# Mutating a nanobody against a Crp/Fnr family regulator

Target, a bacterial Crp/Fnr family transcriptional regulator: MSLSIKNRTNLIKRTQLFSSLTDFELDQLVNKMVVKQYKKNETILYEEDTNEYMYIILLGKVKVVRTTEDGKEIILAIHQSGSFFGEMSLIDGKTAPASVIATEDSLISIISKTDFFAIIFSQNKITKNLLEILCDRLRKSWDTIQLLNFNNAAQRTKMLFLMLADEYGEKTPEGIILNIKLTHQDISDMTGLTRETVTRVIDKFQKNKEITILKDKYIRLGSNFLQKDLNVLT

Starting nanobody: QVQLQESGGGLVQPGGSLRLSCAASGTFNRINSLGWYRQAPGKERELVASINSNGDTLYAESVEGRFTISRDNVKNTLYLQMNSLKPEDTAMYYCRDLATESWGQGTQVTVSS

The predicted pose of the binder on its target:
Amino acid sequence: MSLSIKNRTNLIKRTQLFSSLTDFELDQLVNKMVVKQYKKNETILYEEDTNEYMYIILLGKVKVVRTTEDGKEIILAIHQSGSFFGEMSLIDGKTAPASVIATEDSLISIISKTDFFAIIFSQNKITKNLLEILCDRLRKSWDTIQLLNFNNAAQRTKMLFLMLADEYGEKTPEGIILNIKLTHQDISDMTGLTRETVTRVIDKFQKNKEITILKDKYIRLGSNFLQKDLNVLT
Amino acid sequence: QVQLQESGGGLVQPGGSLRLSCAASGTFNRINSLGWYRQAPGKERELVASINSNGDTLYAESVEGRFTISRDNVKNTLYLQMNSLKPEDTAMYYCRDLATESWGQGTQVTVSS
């Protein structure tokens, strides 16, 4: 697939990181980028590899993962169009802290380390945008740490759904629809629970009318679910 | 697994229009990107248009300004409006959820002078 410079510029302009650039600045930046295609399940960046590039998602979706000693995969984050990855190793000079795997066919813009630093040092507003994004990612990481410290499977799953509601929630009079379809295996990988435990928790939430599985398989969180106190937090 | 059925292809003169449809046997995953691919004889399949969960669209340079992708979540249908068709657009057209590896049978579009 061949993208025009104008099309690439428009895609980059919509990203949070570069949204404050003028059209002229965007054109100069886009000319330094290379676009590469990745198929679903292709690994873009391997944990512990040397990385000299920043990656910007134009189309598609990726998961950020670490593999445990027994070969299990832990999902640390999901990024989609308009997001970026690979910046940590550019900034701190260390190896890649996690693997990044395409979860759908994706188009990724690639920026060299040299061009990355030239851009962020040229504009205080880009540096501010980067810092804000990194702060948000750090806060989400703390939320995940809190989630993993719950001993109760229902509390872990509830915390995950509240985090997903914040990111993908659509408010309705009947509650919040999570505009993301997740398999029980996906929820298992995000919570550290077994798939069988996730199934039991979901069944309990449905039985108690705390959530509803809609016809199109989306999850709706009821108002009683949203207002429940996470007592274990204290 | 969702099965996909493309329709709306046919024979058309240069400058003409066609609207392709893609019906799914189940519900499309709203967070997945959907796309239209095409394959001309002797060529590899190429992505010509995509739409993500936020409604952002992306087009190949060869079709930009002429093709429009859209989705109807109520009808669970993906569309490709093709205007100002050229002989170079002649191909088998496929719809796809970009998070799956499955392909349908496709629908033939033939643009001849």

Residues are numbered sequentially along each chain, without an antibody numbering scheme. All structures and binding outcomes here are computed predictions, not laboratory measurements.

The site spans the target's N-terminus, helical residues such as L11 and R14, strand residues such as L59, K61 and Y218, and loops bearing E104, D105 and K181. Each trial mutates the current lead, initially the starting nanobody.

## Trial 1: L98->K

By the model's reckoning, the CDR3 variant L98->K is a far weaker binder than the current lead. The leucine rests against target L59 and D105 and pairs its backbone with D105. With lysine, no reliable complex emerges. Despite the nearby acid, a charge probably suits this partly nonpolar spot poorly.

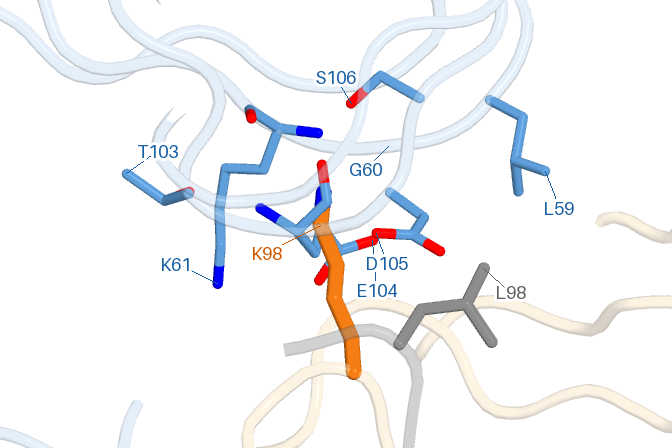
L98->K laid onto the earlier design's pose near target L59 and D105, with the old side chain gray, the new one orange and target residues blue. Only one of the repeated predictions is pictured each time, with dashes for its possible hydrogen bonds; only those that persist from model to model count as bonds in the text.

## Trial 2: S33->T

S33->T in CDR1, compared with the current lead, is predicted to roughly preserve affinity. Threonine retains a hydroxyl and repeats serine's side-chain and backbone hydrogen bonds to target E104. Its extra methyl brings no evident benefit, and serine stays.

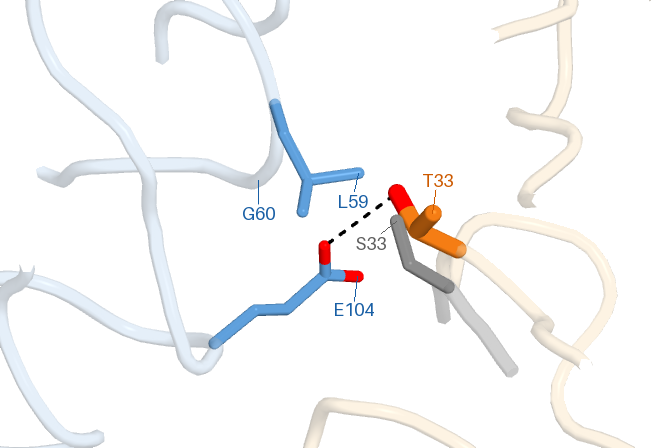
S33->T beside target L59, G60 and E104.

## Trial 3: L98->P

In comparison to the current lead, the binder carrying L98->P shows a predicted loss of affinity. The model cannot place it with confidence. Proline lacks an amide hydrogen and leucine's reach, so it may disturb both the backbone pairing with target D105 and the contact with target L59. Leucine stays.

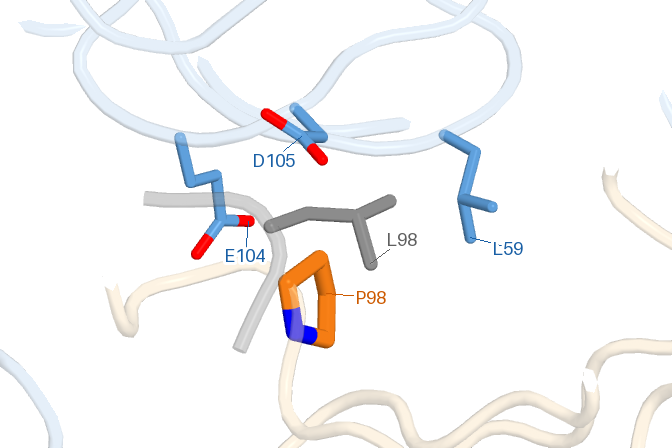
L98->P near target L59, E104 and D105.

## Trial 4: N29->D

The model rates the CDR1 variant N29->D a stronger binder than the current lead. Asparagine merely lies against target K181, whereas aspartate forms a salt bridge with it and also touches and hydrogen-bonds to target Y218. Complementing the lysine's charge plausibly helps, although neighboring CDR1 contacts also rearrange. This variant becomes the current lead.

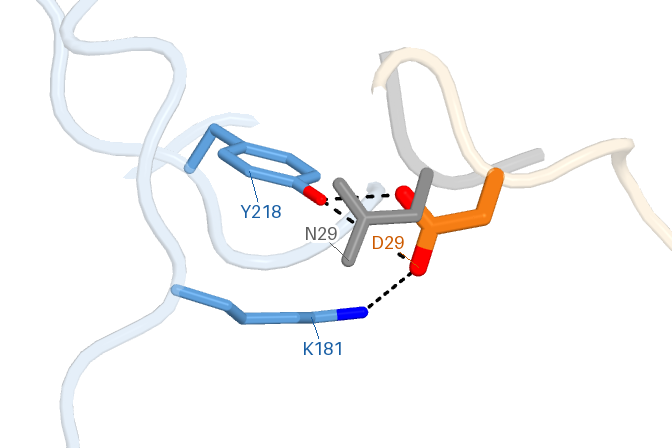
N29->D with target K181 and Y218.

## Trial 5: S50->R

S50->R in CDR2 is predicted to reduce affinity sharply relative to the current lead. The small serine sits against target L59, and the arginine variant has no dependable binding pose. A long, charged side chain probably finds too little room beside that leucine. The mutation is dropped.

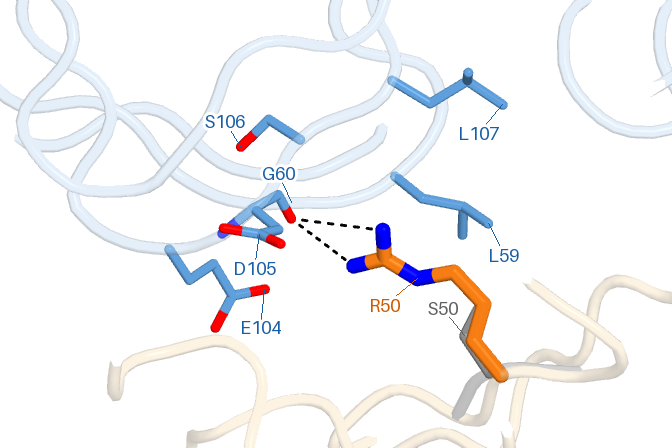
S50->R near target L59, D105 and L107.

## Trial 6: S33->F

Against the current lead, the binder carrying S33->F shows a large predicted loss of affinity. No convincing complex is modelled. Phenylalanine removes the hydroxyl that serine and threonine both offer target E104, and its ring may crowd the site. Serine again stays.

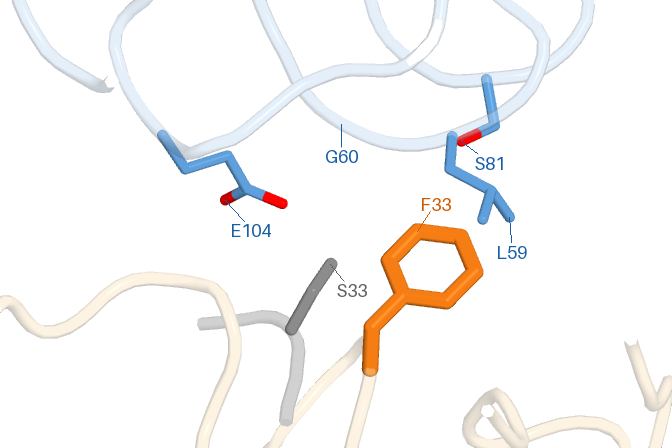
S33->F near target L59, G60 and E104.

## Trial 7: D56->T

By the model's reckoning, the CDR2 variant D56->T binds about as well as the current lead. Aspartate's salt bridge to target R14 gives way to threonine's contact with target L11, while binder N52 gains a hydrogen bond to target S81. These changes may offset one another. The current lead is unchanged.

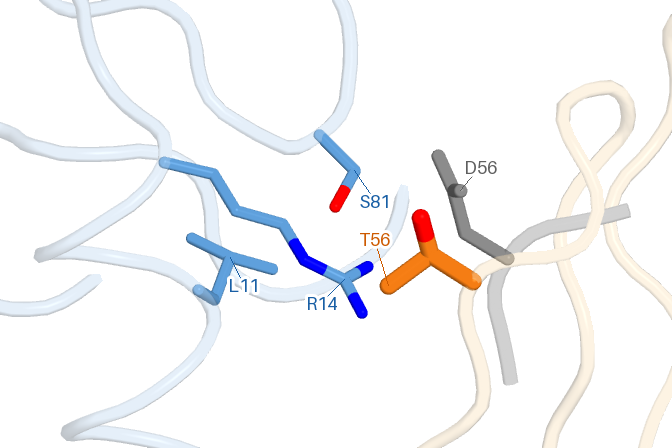
D56->T with target L11, R14 and S81.

## Trial 8: R30->L

R30->L in CDR1, compared with the current lead, is predicted to reduce affinity greatly. Arginine lies along target I177 and Y218 and forms salt bridges with target E170 and D216. Leucine keeps only the Y218 contact, and binder D29 and I31 lose touch with that ring. A shorter, uncharged chain seems unable to anchor the loop, so arginine stays.

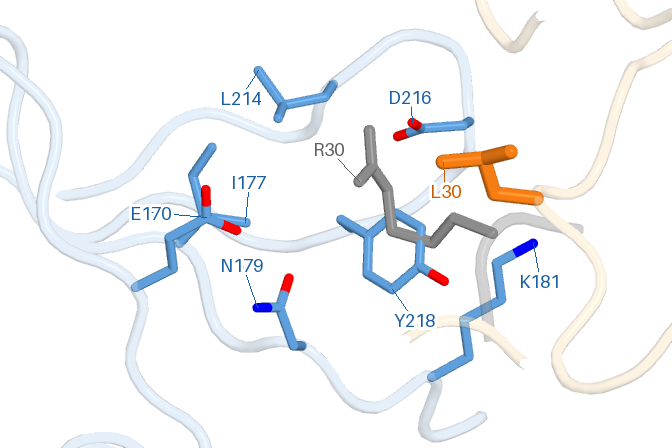
R30->L among target E170, I177, D216 and Y218.

## Trial 9: D29->G + L58->I

In comparison to the current lead, the binder carrying D29->G in CDR1 and L58->I in CDR2 shows a predicted gain in affinity. Glycine gives up the salt bridge to target K181 and only grazes target Y218. Isoleucine keeps leucine's nonpolar contacts with target L3, L11 and L59 but leaves target M1. Binder N52 now meets target L59 and hydrogen-bonds to the backbone of target L58.

The contacts do not clearly explain the gain, and neither mutation can be credited alone. The K181 salt bridge is apparently dispensable in this combination. Both mutations enter the current lead.

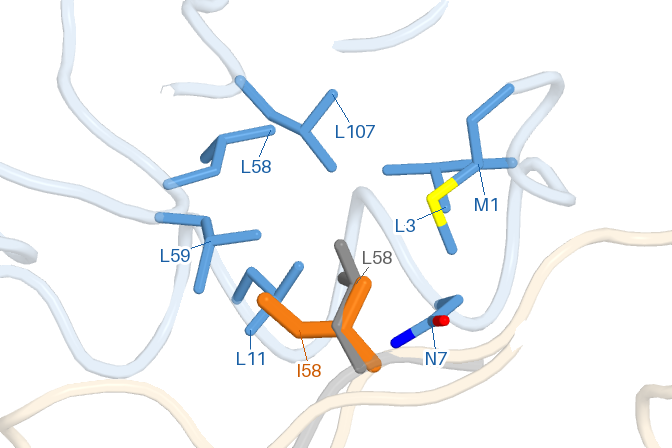
L58->I among target M1, L3, L11 and L59.

## Trial 10: R30->I

The model judges the R30->I variant a far weaker binder than the current lead. Arginine here bridges to target D216 and lies against target I177, N179 and Y218, while the isoleucine variant cannot be placed reliably. As with leucine, nonpolar bulk appears no substitute for arginine's length and charge. Arginine remains.

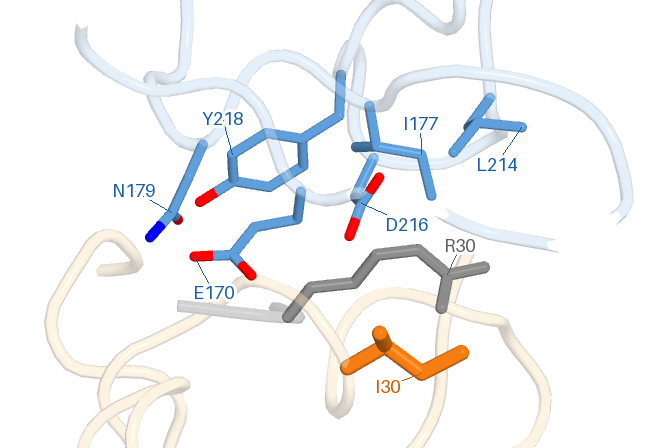
R30->I near target I177, D216 and Y218.

## Trial 11: G29->A + S50->L

G29->A + S50->L is predicted to reduce affinity steeply relative to the current lead. Glycine's faint contact with target Y218 and serine's contact with target L59 give way to an uncertain pose. Crowding at position 50 would agree with the arginine result, but the alanine may also contribute. Neither is kept.

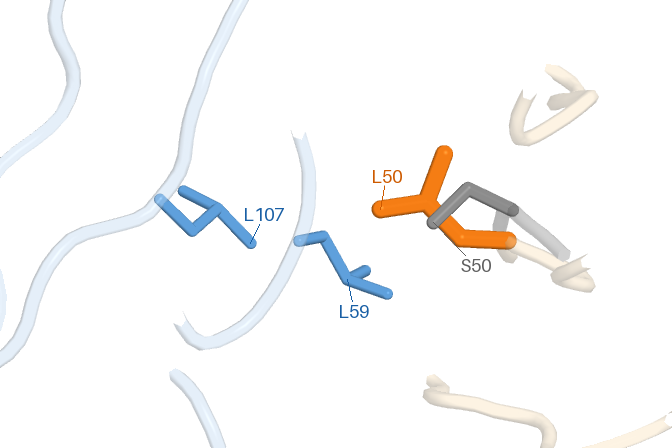
S50->L near target L59 and L107.

## Trial 12: I31->D

Compared with the current lead, the binder carrying I31->D in CDR1 shows a predicted gain in affinity. Isoleucine touches only target N179. Aspartate keeps that contact, reaches target I180, forms a salt bridge with target K61, and hydrogen-bonds to target Y218 and the backbone of target K181. Its own backbone bonds to target K61 and Y218.

A carboxylate probably satisfies these polar groups as a hydrocarbon side chain cannot. The variant becomes the current lead.

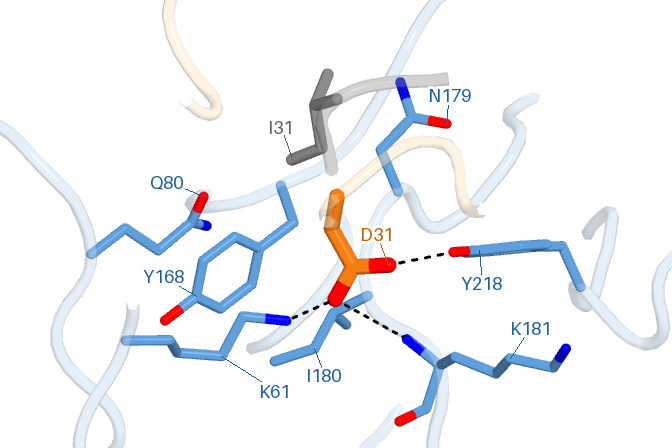
I31->D among target K61, N179, K181 and Y218.

## Trial 13: D56->T + T57->P

By the model's reckoning, the CDR2 variant D56->T + T57->P is about as good a binder as the current lead. Threonine 56 still touches target R14, though without aspartate's salt bridge or its contact with target L11. The original T57 only brushes target N7, so proline's lack of a lasting contact may cost little. The pair is not adopted.

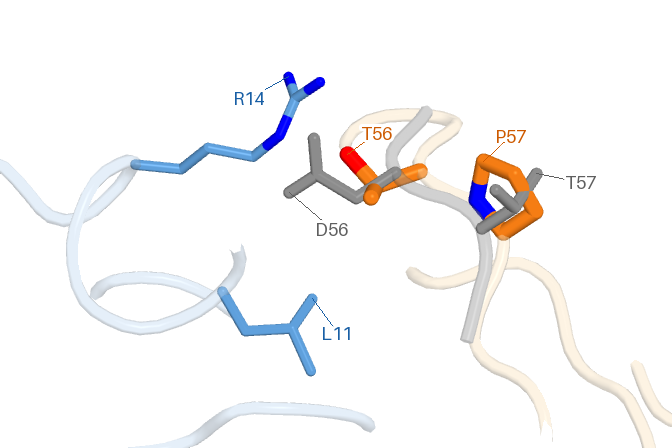
D56->T + T57->P beside target L11 and R14.

## Trial 14: Y59->M + A99->V

Y59->M in CDR2 with A99->V in CDR3, compared with the current lead, is predicted to reduce affinity substantially. Both positions keep their backbone hydrogen bonds, to target N7 and K40 respectively, and valine adds contacts with target K40 and E104. However, binder D31, S33 and N52 lose hydrogen bonds to target K61, G60 and L58, respectively. The binder may sit less well overall, but the cause cannot be assigned to either mutation. Both are dropped.

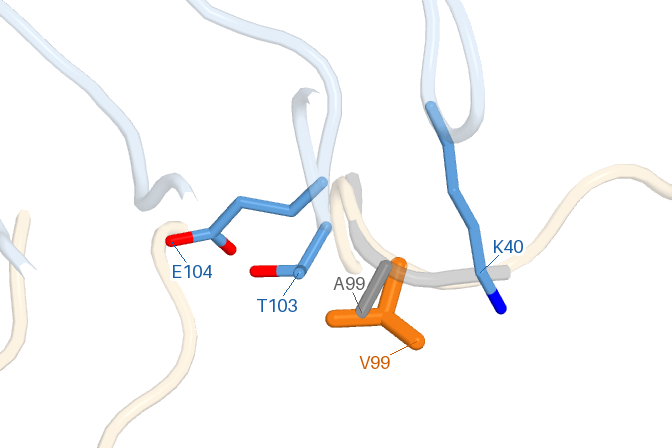
A99->V near target K40, T103 and E104.

## Trial 15: D56->G

In comparison to the current lead, the binder carrying D56->G shows a predicted loss of affinity. Glycine forfeits the salt bridge and scarcely reaches target L11 or R14. Since threonine is tolerated, lost side-chain contact or added loop flexibility is a likelier cause than lost charge alone. Aspartate stays.

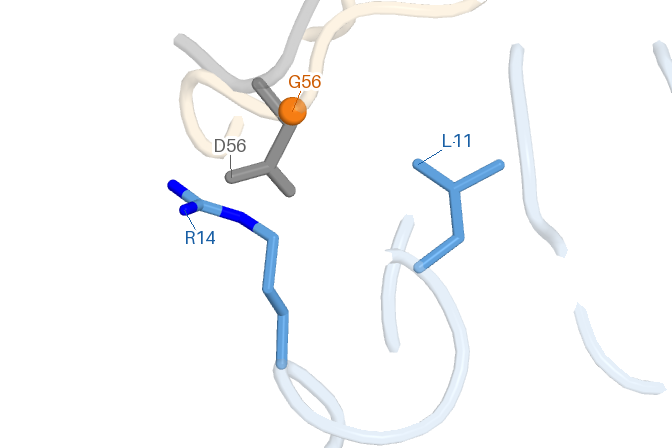
D56->G beside target L11 and R14.

## The resulting design

The best design comes from trial 12 and differs from the start by N29->G + I31->D + L58->I. It is predicted to bind far better than the starting nanobody, with a confidently modelled interface.

Final nanobody: QVQLQESGGGLVQPGGSLRLSCAASGTFGRDNSLGWYRQAPGKERELVASINSNGDTIYAESVEGRFTISRDNVKNTLYLQMNSLKPEDTAMYYCRDLATESWGQGTQVTVSS

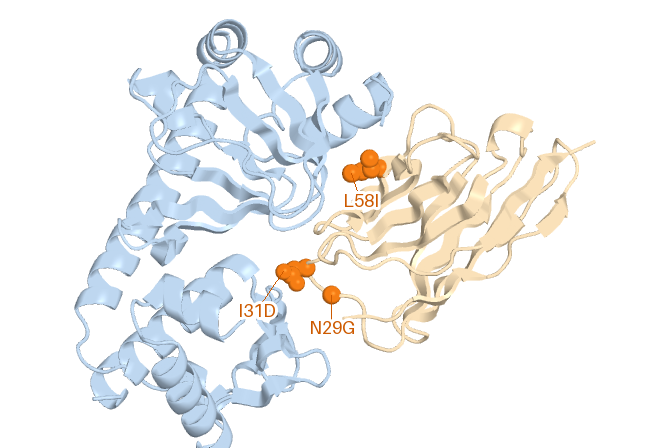
The whole final complex, with the target pale blue, the binder pale orange and side chains that differ from the start as orange spheres.

## What this target wants from a binder

In CDR1, the predictions favor arginine at 30, reaching across target I177 and Y218 to D216, and aspartate at 31, facing target K61. Position 33 suits a small hydroxyl side chain for target E104. Position 29 prefers aspartate to asparagine, yet accepts glycine alongside I58.

In CDR2, they favor a small residue at 50, aspartate or threonine at 56 against the target helix, and a branched nonpolar residue at 58 for target L3, L11 and L59. In CDR3, they favor leucine at 98, between target L59 and D105. Binder Y37 and R96 also engage target D105, and framework E61 and E64 meet the target's N-terminus, though these positions are untested.

The predictions argue against leucine or isoleucine at 30, phenylalanine at 33, arginine and possibly other bulky residues at 50, glycine at 56, lysine or proline at 98, and the pairing Y59->M + A99->V.